Designing a minibinder against ribonuclease VapC

The target is ribonuclease VapC from Spirochaetales.

Target sequence: MEYLCDTNVVGELMRREPDPRLLQWFRTMDRVFISVITVEETLFGLRRKGLVHKEAWFRRFLLGAAEVVPVDGETAAWAGERRGEHAAAGMTRTQADALIAACAWRRGLVVATRNVRDFEGYGLPVFNPFDQR

Starting binder sequence: DDEDLFEDLLDFLEEEGQPVLVEIIIGFYMILELENFEELLEFARRNPEFFDDIFRGFRRWRRRNRGRGRRRR

Folding the sequences together gives this model.
């Protein structure tokens, strides 16, 4: 199983005391997939708060342990179609979440997230590494 | 020396094919601003579920590599 980690999972990994369940889950992985959208969101948050040590580490993590999934035309089209369908059905989805889901769709990955409900309805497998039995 | 222990830990994890763990360990150093290996051990004692098996394997690996005279750069 290969996973695309959403922004909140990446953020938890950078906490001073990350959730032990998340750390245990990461022990099972050879690499991690991250949407280019999560790269943008993470760097925005880190730079806005001046978190220089976390920013330096995040850049290392991207080079050493992660594969960044881009948004190409096919990815963007899928995201727009799904988000449009959800809006027509009365469900508002953020552009960022739709694009993250599309990255996972494009590469056949499982979405790893704390907020499963944010990714329900895309027809993708979703996993919560913080809710382990 | 502390530098040698940290480098040895990373070497161990790399030999085990654990690049995600390598970056996580480096992250504890960078994010928590750890100054030496002893501080990593103190942090590890607060997080035994993550660290105990890692350090058990590391101590075993170090025993196998003792006296080889290997140098890292």
């Amino acid at each position: 199983m290969e996973y695309l980690c959403d922004t909140n999972v990446v953020g938890e990994l950078m906490r001073r005391e990350p959730d032990p369940r998340l750390l245990q889950w990461f022990r099972t992985m050879d690499r991690v997939f991250i949407s280019v959208i999560t790269v943008e969101e993470t760097l925005f948050g880190l730079r806005r708060k001046g978190l220089v040590h976390k920013e330096a580490w995040f850049r290392r993590f991207l080079l050493g342990a992660a594969e960044v999934v881009p948004v190409d035309g096919e990815t963007a089209a899928w995201a727009g179609e799904r988000r449009g369908e959800h809006a027509a059905a009365g469900m508002t989805r953020t552009q960022a979440d739709a694009l993250i889901a599309a990255c996972a769709w494009r590469r056949g990955l499982v979405v790893a997230t704390r907020n499963v409900r944010d990714f329900e309805g895309y027809g993708l497998p979703v996993f919560n590494p913080f809710d382990q039995r | 020396d502390d530098e040698d222990l940290f480098e040895d830990l990373l070497d161990f994890l790399e030999e085990e094919g654990q690049p995600v763990l390598v970056e996580i360990i480096i992250g504890f150093y960078m994010i928590l601003e750890l100054e030496n290996f002893e501080e990593l051990l103190e942090f590890a004692r607060r997080n035994p579920e993550f660290f105990d098996d890692i350090f058990r394997g590391f101590r075993r690996w170090r025993r196998r590599n003792r006296g080889r005279g290997r140098r890292r750069r």

All structures and outcomes described here come from computation, and none has been measured in an experiment.

Step 1. Variant E23V/L32W is predicted to be a severely compromised binder relative to the starting design, our first baseline. In binder helix 2, E23 forms a salt bridge with target R60, and L32 rests against target R16. The variant cannot be placed reliably on the target, and the damage cannot be assigned to either mutation alone. Both are discarded.

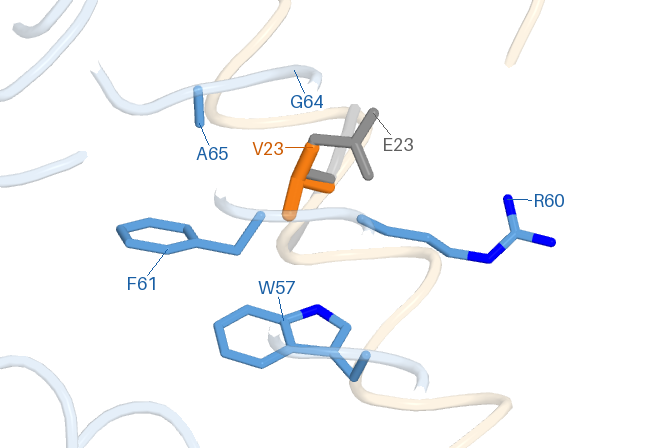
E23V beside target W57, R60, F61, G64 and A65, with the old side chain in gray, the new one in orange and target residues in blue. Throughout, dashed lines are the polar contacts of just the one model drawn; some don't hold up in repeat predictions, and the text doesn't count them.

Step 2. The I31R variant is predicted to bind the target worse. Binder I31, in helix 2, lies against target M14, K54 and W57. Arginine adds hydrogen bonds to the target backbone at L13 and M14 but leaves W57, and binder E33 loses target H53. The new polar bonds probably fail to make up for the hydrophobic contact, and I31 stays.

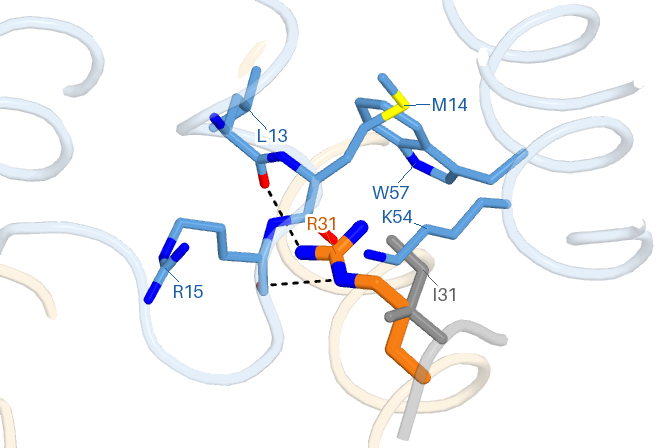
I31R among target L13, M14, R15, K54 and W57.

Step 3. If the binder acquires P19Y, the complex is expected to be about as stable as before. Binder P19, in helix 2, only grazes target D30, G64 and A65, and tyrosine likewise just brushes G64 and A65. The large ring apparently finds little to engage, and the baseline is unchanged.

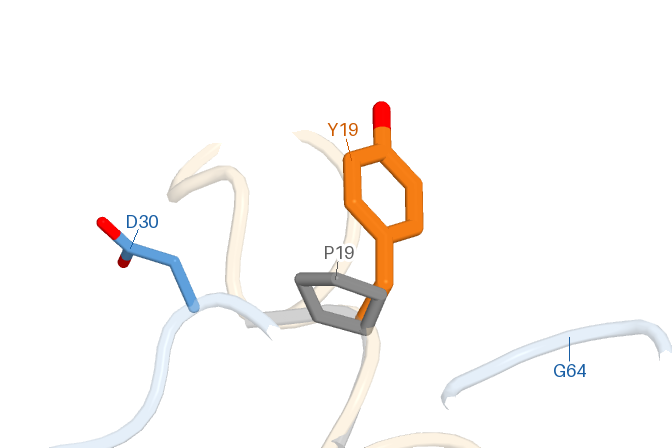
P19Y near target D30 and G64.

Step 4. Variant E23M/I24V behaves in the model as a much weaker binder. Methionine removes the charge that pairs with target R60, while valine shortens a helix 2 side chain that sits against target L13 and F26. Either loss could matter, but there is no dependable bound structure to tell them apart. Neither mutation is kept.

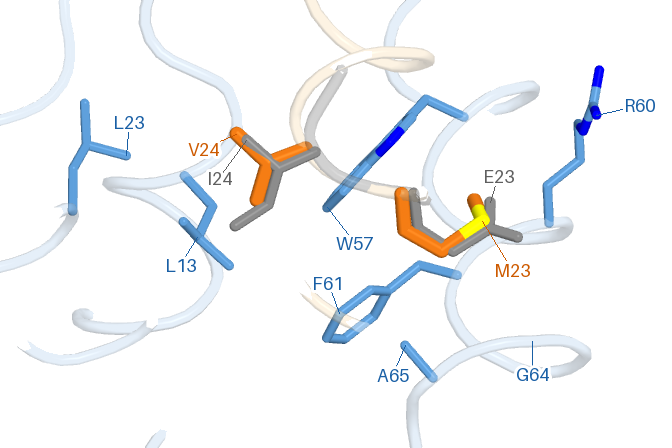
E23M/I24V with target L13, L23, W57, R60, F61, G64 and A65.

Step 5. The I31F variant is computed to bind about as well as the baseline. Phenylalanine preserves the contacts with target M14, K54 and W57 and adds a backbone hydrogen bond to target R16, while binder E33 loses its hydrogen bond to target H53. Set beside step 2, this suggests that the site accepts different shapes provided they are hydrophobic. I31 remains.

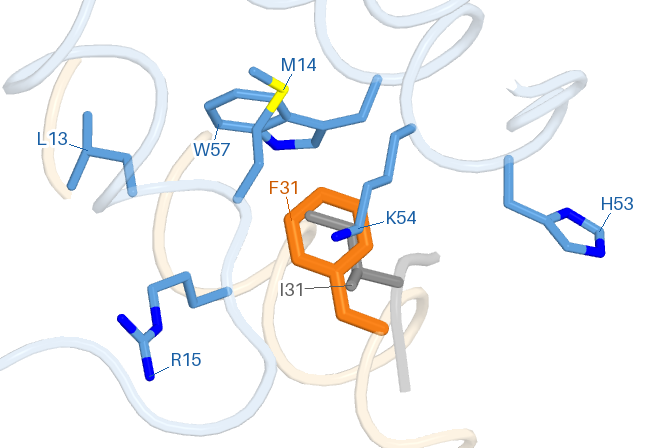
I31F among target L13, M14, R15, H53, K54 and W57.

Step 6. With P19S, the predicted stability of the complex is essentially unchanged. Serine, like tyrosine before it, only skims target G64 and A65. Since a small polar residue and a large aromatic one fare alike, binder position 19 seems to contribute little. The baseline keeps its proline.

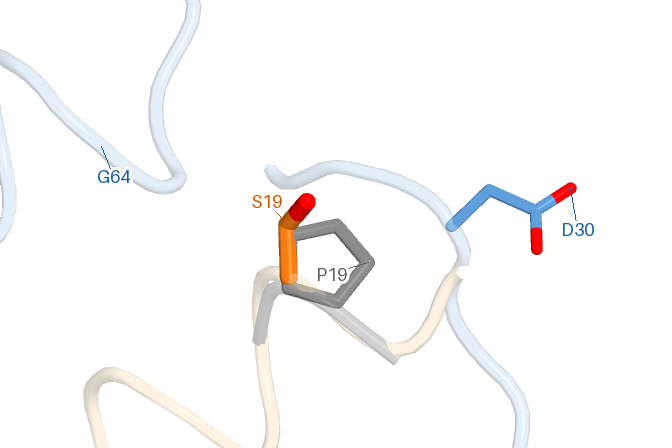
P19S near target D30 and G64.

Step 7. Variant V20L/F43Y/D53P is predicted to be an improved binder. In helix 2, binder V20 contacts target M29, R31 and V32; leucine keeps M29, reaches target F26, D30 and A65, and gains a main-chain hydrogen bond with the D30 backbone. In helix 3, Y43 bonds to the backbone of target R16, which phenylalanine hardly reaches. In helix 4, P53 replaces a salt bridge to target R27 with close packing. This step alone cannot divide the credit, and all three mutations enter the baseline.

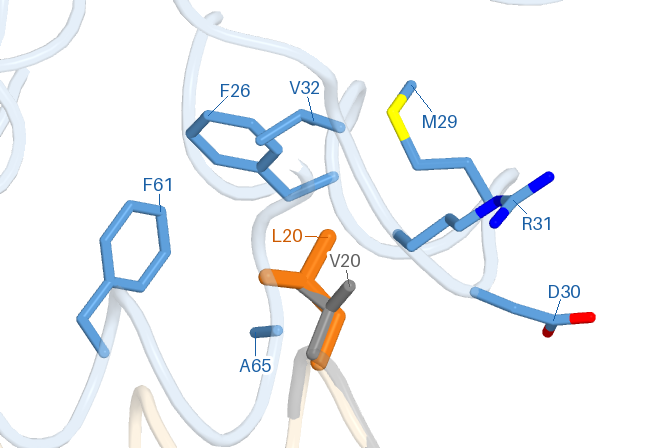
V20L among target F26, M29, D30, R31, V32, F61 and A65.

Step 8. The P19I/E23N variant is expected to bind the target worse. Binder N23 retains the backbone hydrogen bond to target W57 but, being shorter and neutral, loses the salt bridge to target R60. I19 gives up proline's contact with target D30, and the backbone bond between binder L20 and that residue also disappears. Either mutation may be responsible, and both are dropped.

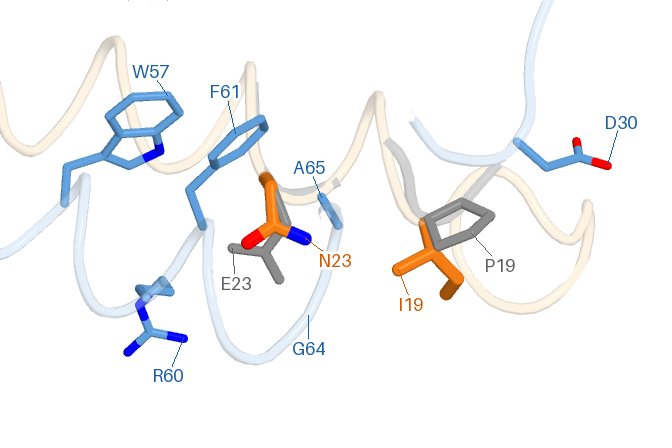
P19I/E23N with target D30, W57, R60, F61, G64 and A65.

Step 9. If the binder takes the reversion P53D, the modelled complex becomes less stable. Proline sits against target R27, whereas the restored aspartate scarcely meets it and does not recover its original salt bridge. This isolates P53 as useful in the current design, perhaps because its rigid ring shapes how helix 4 meets the target. P53 is retained.

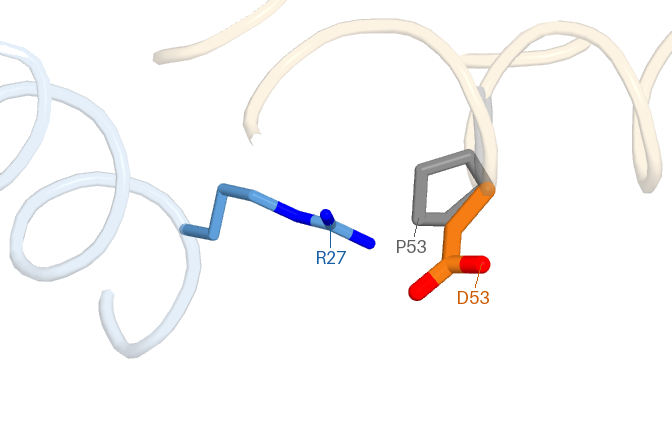
P53D beside target R27.

Step 10. Variant E49P is predicted to be equivalent to the baseline. Binder E49, in helix 4, makes only glancing contact with target Q24, and proline is similarly peripheral to target Q24 and R27. Little is gained or lost, and the mutation is not adopted.

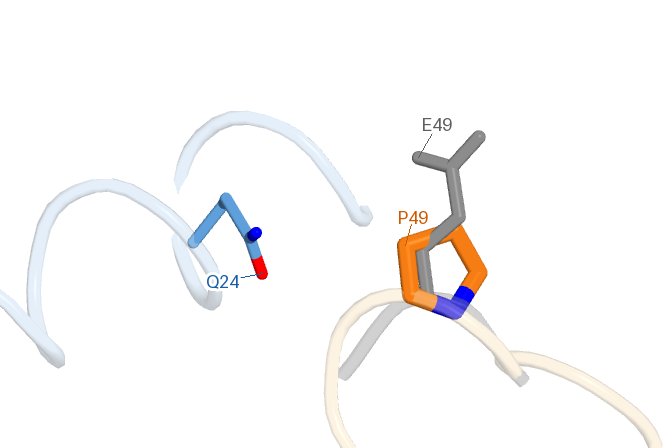
E49P near target Q24.

Step 11. The Y43F/R56E variant binds about as well in the prediction. Removing the hydroxyl of binder Y43 removes its hydrogen bond to the backbone of target R16, while binder I31 gains a backbone bond to R16. Binder position 56 has no lasting target contact with either charge. The Y43 bond therefore looks dispensable, though the baseline stays as it is.

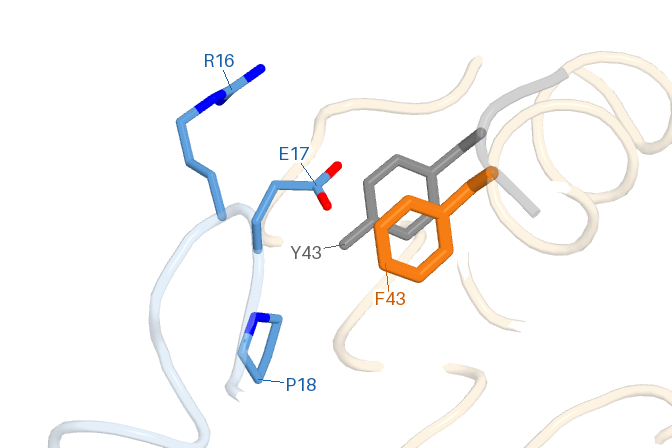
Y43F near target R16, E17 and P18.

Step 12. Once the binder acquires N47Y, the complex is expected to be more stable. Binder N47, in the loop between helices 3 and 4, contacts only target P20. Tyrosine spreads across target E17, P18, P20 and L23 and hydrogen bonds to the P18 backbone. It plausibly suits this patch because its ring can cover proline and leucine surfaces while its hydroxyl can meet an exposed backbone group. N47Y joins the baseline.

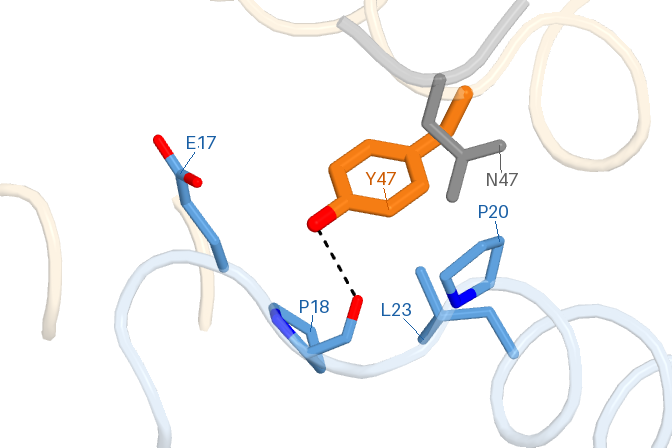
N47Y against target E17, P18, P20 and L23.

Step 13. Variant L20P behaves as a compromised binder in the model. Proline remains against target M29, D30 and A65 but loses leucine's contact with target F26 and the backbone bond with D30. Proline has a short reach and no amide hydrogen to donate, which may account for these losses. L20 stays.

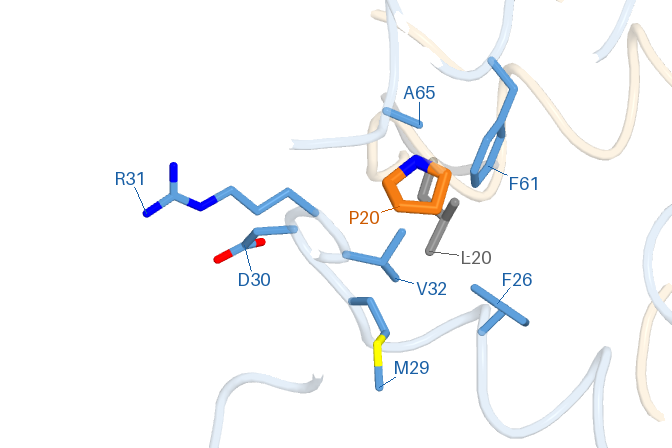
L20P among target F26, M29, D30, R31, V32, F61 and A65.

Step 14. The I24F/Y47W variant is predicted to bind far worse. Both mutations enlarge binder residues that are already engaged, I24 with target L13 and F26, and Y47 with the patch around target P18 and P20. Crowding is a possible cause, but no trustworthy arrangement of the complex emerges to confirm it. Both are rejected.

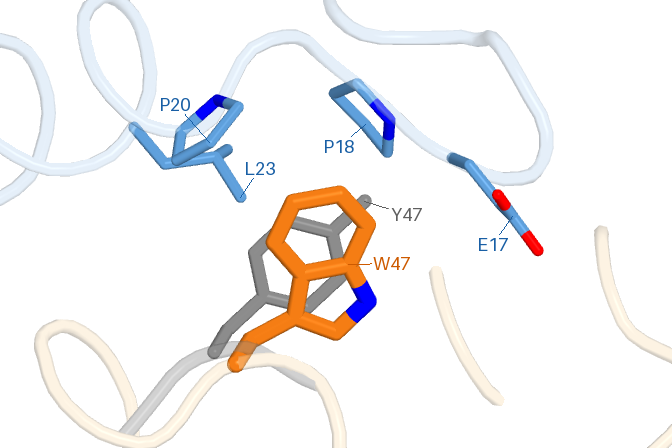
Y47W with target E17, P18, P20 and L23.

Step 15. With E23I/E49L, the computed complex is less stable. Binder I23 lies against target W57, R60, F61 and A65 but cannot form the salt bridge, and binder I26 also loses R60. The backbone bond from binder L20 to target D30 goes too. Position 49 remains at the fringe of target Q24 and R27, so E23I is the likelier cause. The baseline is unchanged.

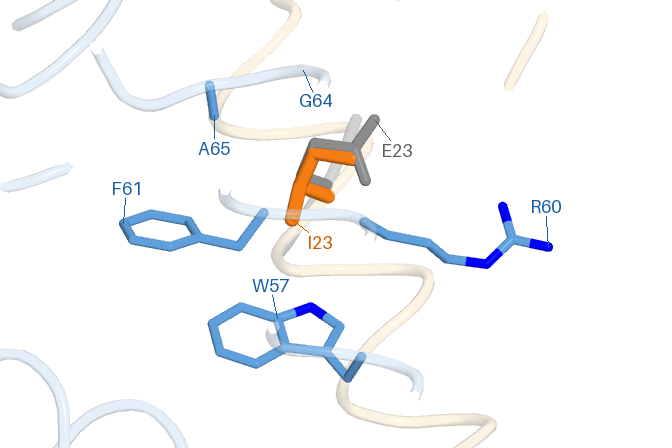
E23I beside target W57, R60, F61, G64 and A65.

Step 16. Variant F6L/Y43A is modelled as an improved binder. Binder position 6, in helix 1, has no persistent target contact before or after, and A43 gives up tyrosine's bond to target R16. Binder I31 now settles against R16, while binder F28 and Y47 lose target P18 and E17, respectively. These contacts do not readily explain the gain, and neither mutation is tested alone. Both enter the baseline.

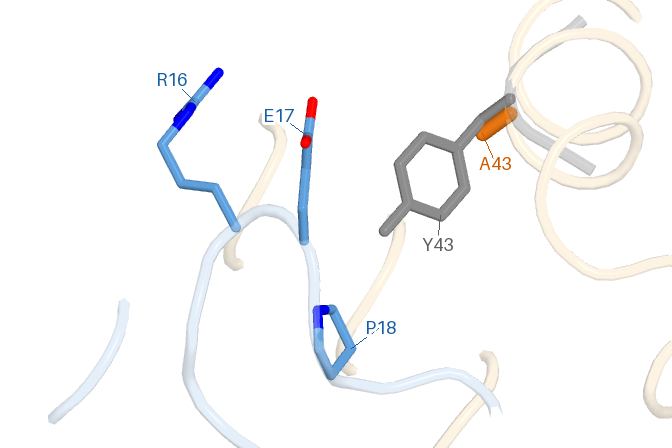
Y43A near target R16, E17 and P18.

Step 17. The L20Y/Y47M variant is expected to bind much worse. Binder Y20 exchanges the backbone bond with target D30 for hydrogen bonds to the target backbone at V32 and A65. Binder M47 loses the bond to target P18 and only brushes target P18, P20 and L23. That loss fits the value of Y47 seen in step 12, although L20Y may share the blame. Neither is kept.

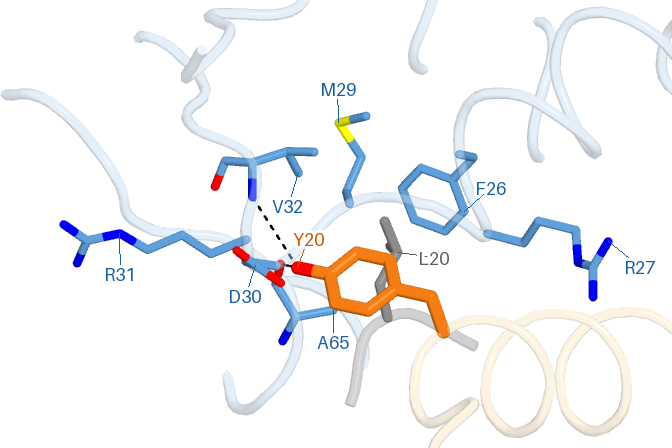
L20Y among target F26, R27, M29, D30, R31, V32 and A65.

Step 18. If the binder acquires E23I/G27S, the complex is predicted to be less stable. In helix 2, S27 makes fuller contact with target W57 than glycine does, but I23 again forfeits the salt bridge, and binder I26 again loses target R60. The resemblance to step 15 points toward the missing glutamate, without clearing serine. Both mutations are discarded.

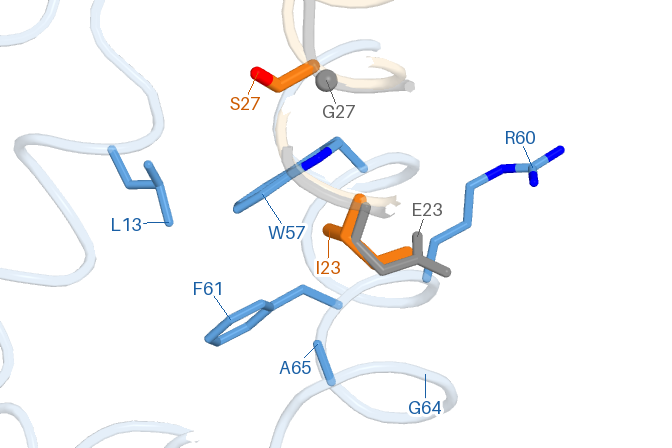
E23I/G27S with target L13, W57, R60, F61, G64 and A65.

The best design is the baseline from step 16, carrying F6L/V20L/F43A/N47Y/D53P relative to the start. It is predicted to bind far better than the starting design, and its interface is modelled with confidence.

Final binder sequence: DDEDLLEDLLDFLEEEGQPLLVEIIIGFYMILELENFEELLEAARRYPEFFDPIFRGFRRWRRRNRGRGRRRR

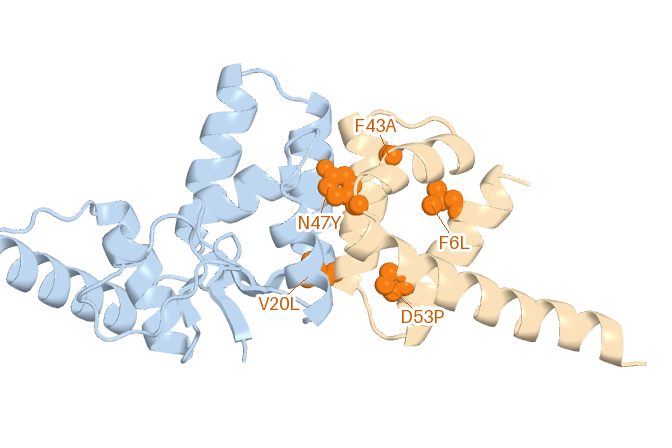
The whole final complex, with the target in pale blue, the binder in pale orange and side chains that differ from the start as orange spheres.

The predictions favor a largely hydrophobic face on binder helix 2. Leucine at position 20 reaches target F26 while its backbone pairs with target D30, isoleucine at 24 meets target L13 and F26, and isoleucine or phenylalanine at 31 covers target M14, K54 and W57. Within this face, glutamate at 23 pairs with target R60. Every variant lacking it fares worse, although each also carries another mutation.

Beyond that helix, the predictions favor tyrosine at binder position 47, against target P18, P20 and L23, and proline at 53, against target R27. Binder positions 19, 43 and 49 appear more permissive. The models argue against arginine at 31, proline at 20 and a return to aspartate at 53. With less certainty, because the evidence comes from paired mutations, they also discourage removing the charge at 23, resizing I24 or replacing Y47.